Tuning a minibinder against an HTH Mu-type domain-containing protein

The binder covers a stretch of strands rich in valine and other nonpolar residues, bordered by the target's N-terminal segment, a polar loop and charged side chains from a helix. The target is a bacterial HTH Mu-type domain-containing protein, and the binder is a 66-residue minibinder that meets it with two helices and the loop between them.

Target sequence: MPDIPCTHVTVTPLVVRPRDMDADRNVNNAVYFEYFHQSRLEHLARLGLWNPRSPQDDNVFALAENTCRYLARSFYGDVLSIWTATHAVGQSSFQLIYRVWRQNDDALIAASHSVQVWLDGSNRPTALPPHVRERLTASLCTDLPNMPSRE

Starting binder sequence: SAAIFEALAEGVRRGARRFRSPPDRRNMMERLLALAREESDGSEEDERNIEELKRVAREAQEEAER

Structure prediction before any mutation:
């Protein structure tokens, strides 16, 4: 597992739960999107862009794209470390990137990205508010490592 | 299980080296300890594992502050 390249990388640790596993006894592919949902919200909270105690917050965005590239299987007994970083900031959207590392052996388990689009009151894309743009831009980390540590 | 506690201990050692900010190190260590408590079944073995994890966290933090 490589060094963290930027100060604004959010690291979300979690233990694979028995209910995360599929009938073939590894983590169900769809469950990784639940992990990314958690790590995304932690990242946004760290940036001051999401508050679980204030659901009427003006910070409204839609998830336009969410991907996962599966590189290795994970199992109950694994402790995962999910890195989340702000990859790009557009006019009305921003992109986050994710890496799932296994703490047990430093393996890269999965790589992902997501695109969030800011919406106005009519559910249409609109420019990021200045305070949102500022915080996302200050957190930019344009790439994350995608190779495990050697040996 | 023993595998989970060993992985958490490795996470503590790595976190101490990986985070340069003392608040970030402390937060990660607290999160890893919370995970260990959630995985504990209350047995003497698990309690020993948690105490060992606390010791590893103290040593890693002291090393990072040197």
């Amino acid at each position: 597992m490589p060094d963290i390249p930027c100060t604004h990388v959010t690291v979300t640790p979690l233990v694979v739960r028995p209910r995360d596993m599929d009938a073939d006894r590894n983590v169900n592919n769809a469950v990784y999107f639940e992990y990314f949902h958690q790590s995304r919200l932690e990242h946004l909270a760290r940036l001051g862009l999401w508050n679980p105690r204030s659901p009427q917050d003006d910070n409204v965005f839609a998830l336009a794209e969410n991907t996962c590239r599966y590189l290795a299987r994970s199992f109950y007994g694994d402790v995962l470390s999910i890195w989340t970083a702000t990859h790009a900031v557009g006019q009305s959207s921003f992109q986050l990137i994710y890496r799932v590392w296994r703490q047990n052996d430093d393996a890269l388990i999965a790589a992902s990205h997501s695109v969030q689009v800011w919406l106005d009151g009519s559910n249409r894309p609109t420019a990021l508010p200045p305070h949102v743009r500022e915080r996302l831009t200050a957190s930019l980390c344009t790439d994350l490592p995608n190779m495990p540590s050697r040996e | 299980s023993a595998a989970i506690f060993e992985a958490l201990a490795e996470g503590v050692r790595r976190g101490a080296r990986r985070f340069r900010s003392p608040p970030d190190r402390r937060n990660m260590m607290e999160r890893l300890l919370a995970l260990a408590r959630e995985e504990s079944d209350g047995s003497e073995e698990d309690e020993r594992n948690i105490e060992e994890l606390k010791r590893v966290a103290r040593e890693a933090q002291e090393e990072a502050e040197r």

All structures and outcomes here are computed predictions, and none has been checked by experiment.

1. Q: Binder N27, in helix 2, has no steady contact with the target. Does predicted binding rise after N to H at position 27? A: Yes, it is predicted to rise sharply, and this variant becomes the current lead. H27 rests against target T10, V11 and R46 and hydrogen-bonds to the V11 backbone. The ring probably supplies packing and a polar link where asparagine falls short, although several helix 1 contacts also shift.

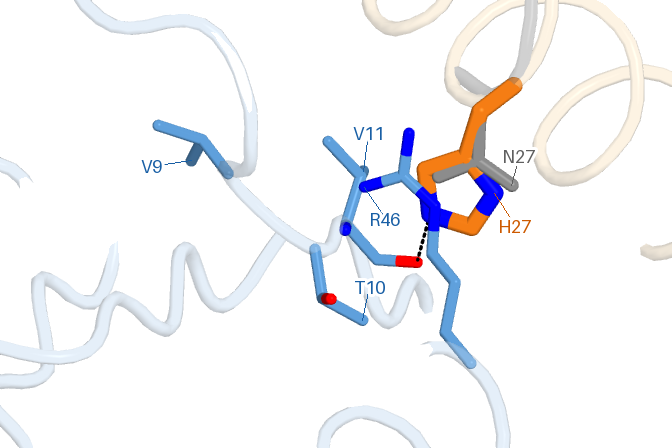
N to H at position 27, with the old side chain in gray, the new one in orange, and target V9, T10, V11 and R46 in blue. In every panel, a dashed line is a polar contact in that particular model; the text goes by what most predictions agree on, which may be fewer bonds.

2. Q: Binder R14, in helix 1, hydrogen-bonds to the backbone of target Q103 and lies against D106. How does R to Y at position 14 compare with the current lead? A: It probably underperforms by a wide margin. No reliable bound arrangement emerges, so new contacts cannot be assigned. Tyrosine lacks the positive charge and flexible reach that seem to suit this acidic target loop.

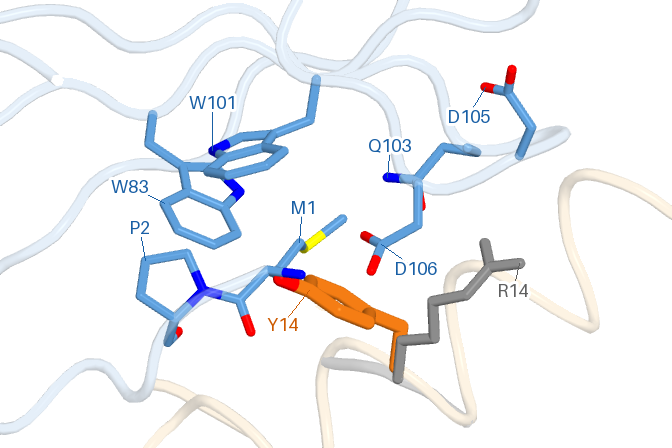
R to Y at position 14, shown with target Q103, D105 and D106.

3. Q: Binder D24, in helix 2, touches target T7, H8 and V9, hydrogen-bonds to the H8 and V9 backbone, and forms a salt bridge with R46. With D to I at position 24, does modelled binding drop? A: Yes, it drops steeply in the model, and the binder's placement becomes uncertain. Isoleucine's side chain can neither accept hydrogen bonds nor pair with arginine, which likely accounts for the loss.

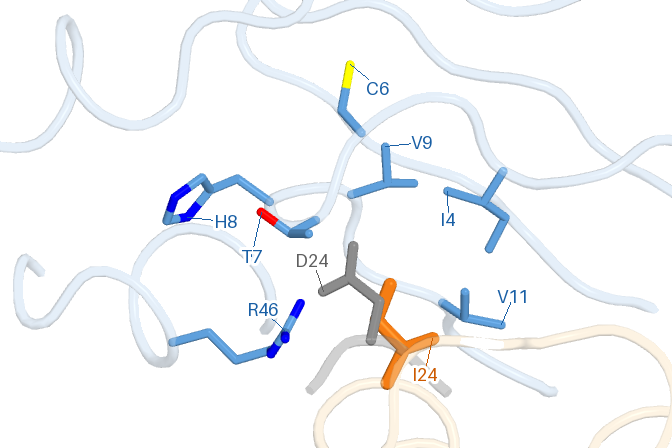
D to I at position 24, shown with target T7, H8, V9 and R46.

4. Q: Binder G11, in helix 1, only grazes target Q103. Does G to D at position 11 sacrifice predicted binding strength? A: Yes, a great deal of predicted strength is sacrificed. The variant has no convincing fit. So faint a contact explains little, but glycine may let the helix approach the target loop more closely than a charged side chain allows.

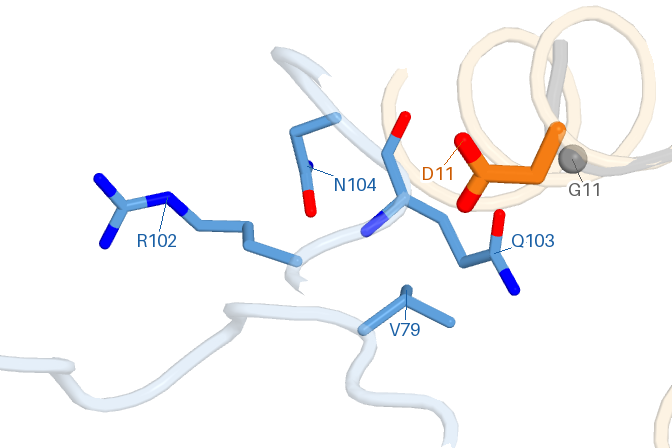
G to D at position 11, shown with target V79, R102, Q103 and N104.

5. Q: Binder L35, in helix 2, sits on target P13, L14 and V15. Could L to I at position 35 cost the binder some of its modelled grip? A: Yes, the modelled grip loosens greatly, leaving no dependable picture of the complex. The two residues match in size and are both nonpolar, so shape is the likely issue. Isoleucine branches nearer the backbone, which changes its packing and suits a helix less well.

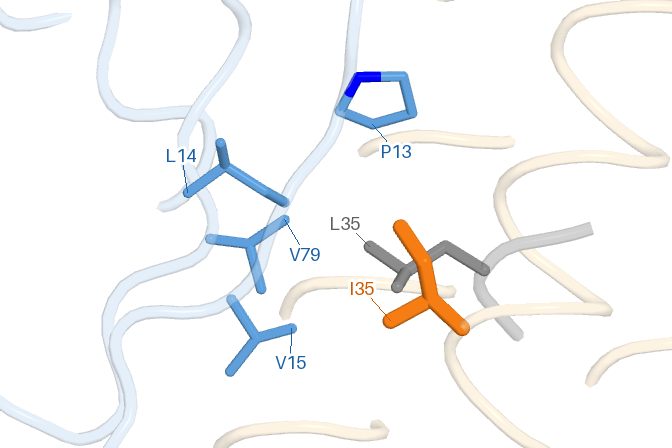
L to I at position 35, shown with target P13, L14, V15 and V79.

6. Q: Binder F19, in the loop, nestles among target I4, V9, V11 and W83. Does predicted binding survive F to A at position 19 intact? A: No, it is expected to weaken severely. The binder cannot be placed with confidence. Alanine's methyl group is probably too small to cover this hydrophobic patch.

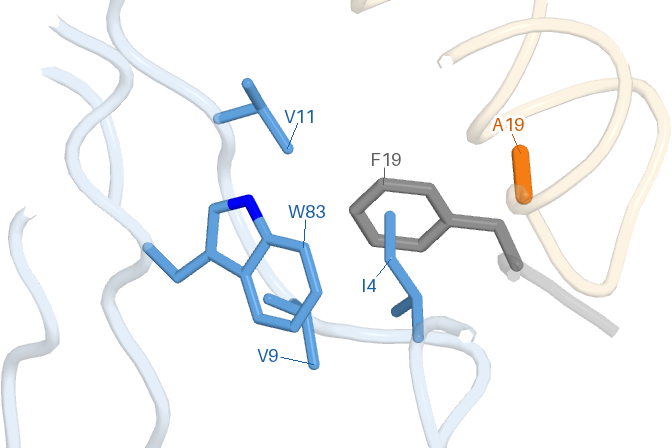
F to A at position 19, shown with target I4, V9, V11 and W83.

7. Q: Binder R18, in helix 1, touches target M1, forms a salt bridge with D106 and shares a backbone hydrogen bond with target I4. Does computed binding rise after R to S at position 18? A: No, computed binding falls a long way, and the bound arrangement is unresolved. Serine could in principle keep the backbone bond, so the loss of arginine's length and charge is the likelier cause.

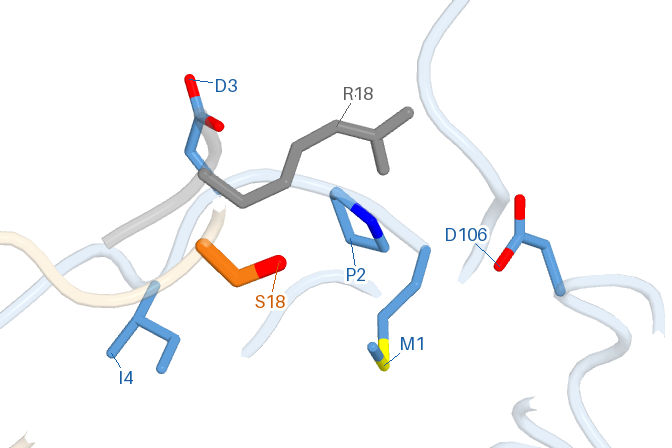
R to S at position 18, shown with target M1, I4 and D106.

8. Q: Binder R20, in the loop, leans on target I4, and their backbones are hydrogen-bonded. How does R to G at position 20 fare against the current lead? A: It probably does far worse. There is no trustworthy complex to inspect. Glycine removes the charged side chain and frees the backbone, and either change might unsettle the loop beside the target's N-terminal segment.

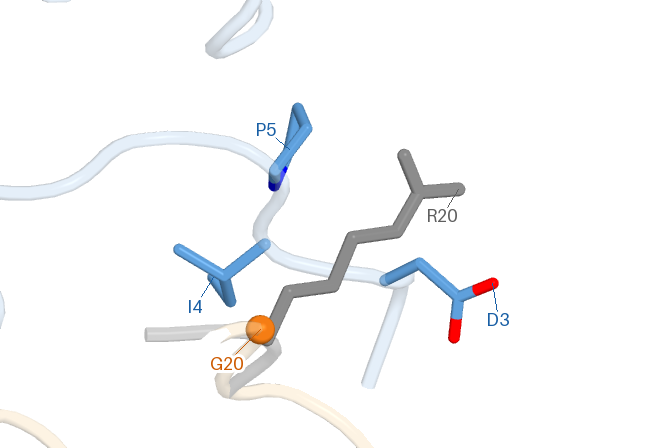
R to G at position 20, shown with target D3, I4 and P5.

9. Q: Binder R14 still meets target D106 and the Q103 backbone. With R to F at position 14, does predicted binding drop? A: Yes, the predicted drop is large, with no well-defined docking. Phenylalanine offers neither a charge nor a side-chain hydrogen bond. Together with the tyrosine result, this suggests that aromatic bulk cannot replace arginine's polar interactions here.

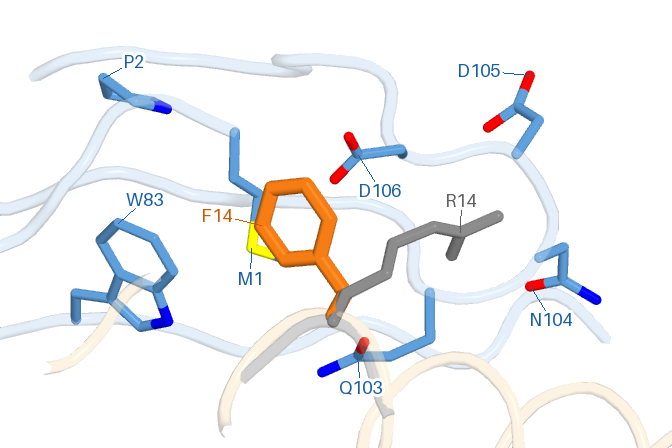
R to F at position 14, shown with target W83, Q103 and D106.

10. Q: Binder F19 contacts target I4, V9, V11 and W83. Does F to L at position 19 sacrifice modelled binding strength? A: No, modelled strength improves, and L19 joins H27 in the current lead. Leucine keeps contact with target V9 and W83 but leaves I4 and V11, while binder D24 stops touching target T7. Those losses do not explain the gain. Leucine may fit the patch more comfortably than a rigid ring while providing the bulk that alanine lacks.

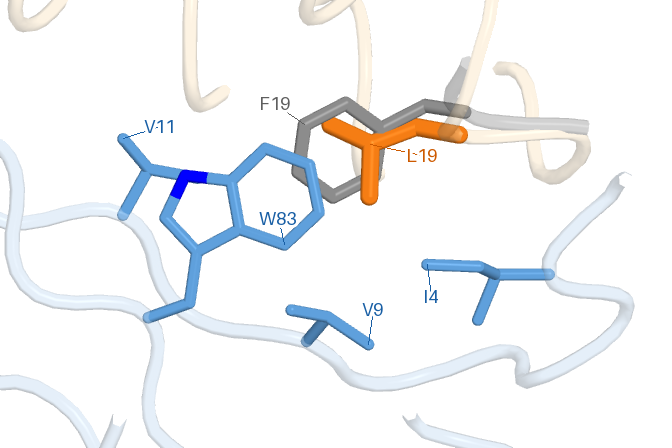
F to L at position 19, shown with target I4, V9, V11 and W83.

11. Q: In the current lead, binder R20 now forms a salt bridge with target D3 and rests on P5. Could R to K at position 20 cost some of the predicted grip? A: No, the predicted grip stays about as before, and the current lead keeps R20. K20 touches P5 but shows no salt bridge. That particular pairing therefore seems dispensable when a long, positive side chain remains.

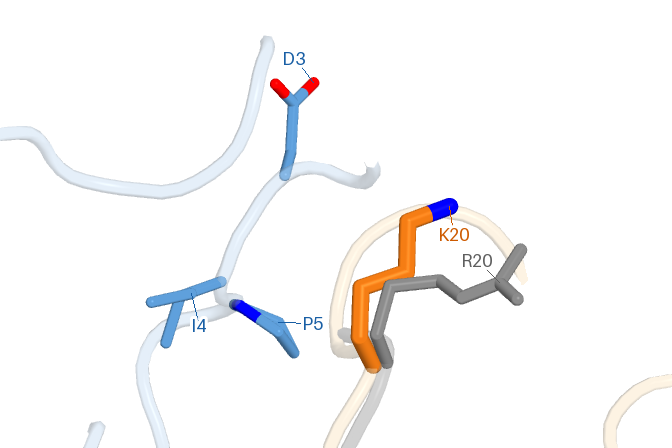
R to K at position 20, shown with target D3, I4 and P5.

12. Q: Starting again from binder R20 against target D3 and P5, does computed binding survive R to H at position 20 intact? A: No, computed binding weakens greatly. The model settles on no clear placement. Histidine is shorter than arginine or lysine and mostly uncharged at neutral pH, so it probably complements the area around D3 poorly.

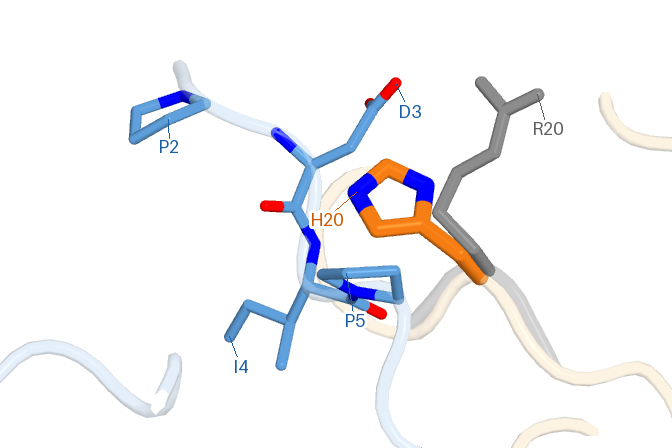
R to H at position 20, shown with target P2, D3, I4 and P5.

13. Q: The edit R to L at position 20 puts a nonpolar side chain where arginine meets target D3 and P5. Does predicted binding rise? A: No, it is predicted to fall sharply, and no new contacts can be trusted. Leucine might be expected to suit proline, yet only lysine substitutes well among the residues tried here. Positive charge, flexible length or both appear to matter.

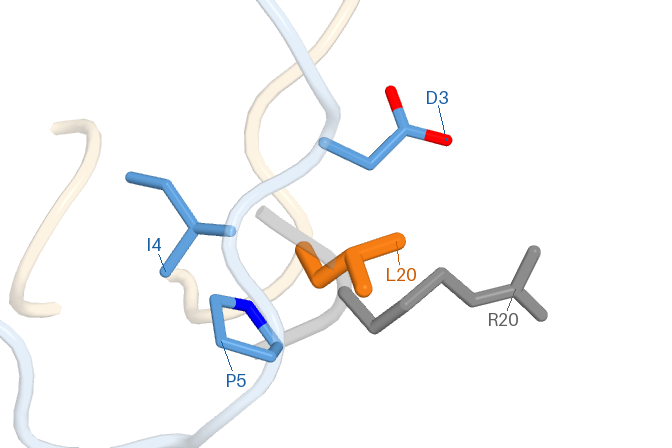
R to L at position 20, shown with target D3, I4 and P5.

14. Q: Binder H27 lies against target T10, V11 and R46 and bonds to the V11 backbone. How does H to D at position 27 measure up to the current lead? A: It probably falls far short. The variant lacks a credible bound position, even though aspartate looks like a natural partner for R46. Like asparagine, it may be too small to pack here, and its charge may repel nearby binder D24.

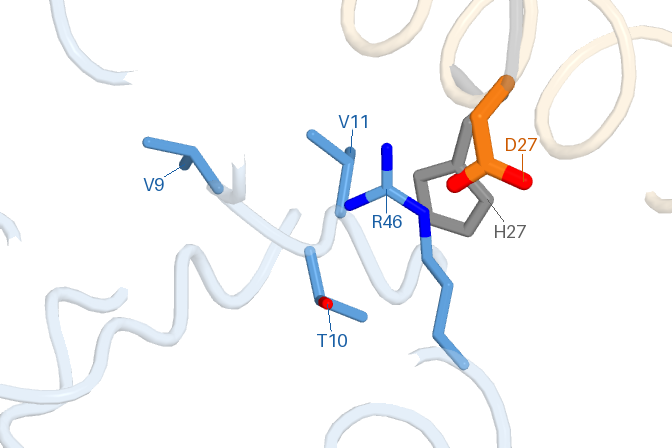
H to D at position 27, shown with target V9, T10, V11 and R46.

15. Q: Binder S21, in the loop, touches target T7. With S to M at position 21, does modelled binding drop? A: Yes, modelled binding drops, so serine stays. M21 still touches T7 and gains no other partner. The contacts leave the decline unexplained, though a small polar residue may suit this loop better than a long nonpolar one.

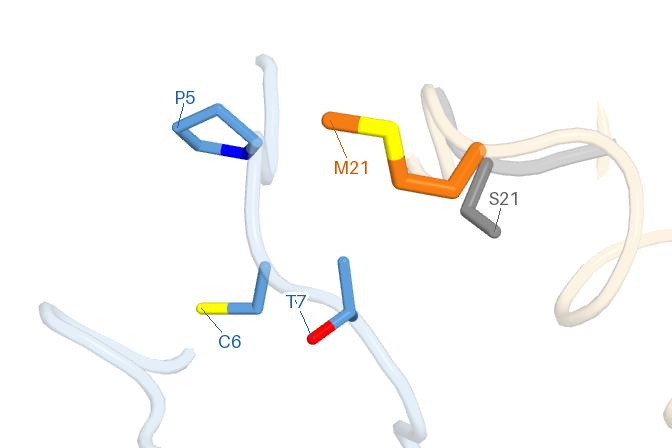
S to M at position 21, shown with target P5, C6 and T7.

16. Q: Binder L32, in helix 2, rests on target P13. Does L to H at position 32 sacrifice predicted binding strength? A: No, predicted strength improves, and H32 enters the current lead. It stays against P13 and adds a hydrogen bond to target Q103, a combination that probably explains the gain. Elsewhere, binder L19 picks up target V11, while binder H27 loses its contacts with T10 and V11, including the backbone hydrogen bond.

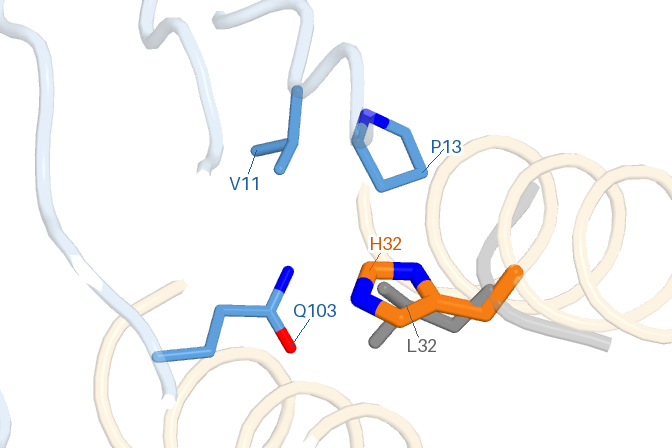
L to H at position 32, shown with target V11, P13 and Q103.

The best design overall carries N to H at position 27, F to L at position 19 and L to H at position 32. It is predicted to bind far better than the start, and its interface is modelled with confidence.

Final binder sequence: SAAIFEALAEGVRRGARRLRSPPDRRHMMERHLALAREESDGSEEDERNIEELKRVAREAQEEAER

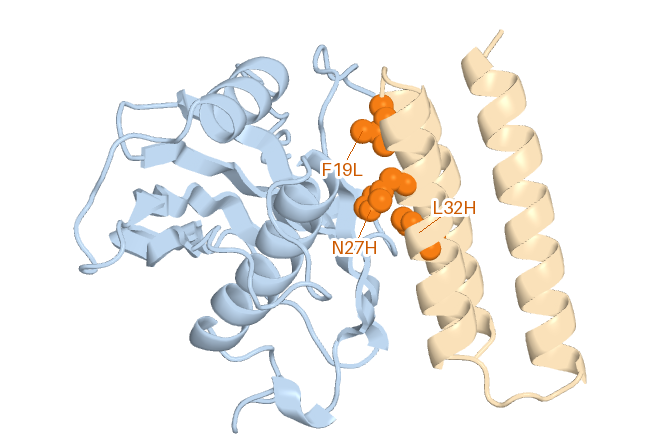
The whole final complex, with the target in pale blue, the binder in pale orange and the side chains that differ from the start as orange spheres.

The predictions favor a binder that covers the target's strands with well-shaped nonpolar side chains. Leucine is preferred at binder position 19, against target V9, V11 and W83, and at position 35, against target P13, L14 and V15. Histidine is favored where nonpolar and polar surfaces meet: at position 27 beside target R46, and at position 32 between target P13 and Q103.

Around that core, the predictions favor complementary charges. Binder R14 and R18 pair with target D106, binder D24 engages target R46 and the H8 and V9 backbone, and position 20 takes arginine or lysine near target D3. Small residues do better at binder G11 and S21. Binder I4, A7, M28, R31 and E39 also touch the target, but no trial tests them.

The predictions argue against aromatic rings at position 14, giving up the charged side chains at 18, 20 or 24, and adding aspartate at 11 or 27. They also disfavor shrinking position 19 to alanine, enlarging position 21 to methionine, and even the seemingly mild change to isoleucine at position 35.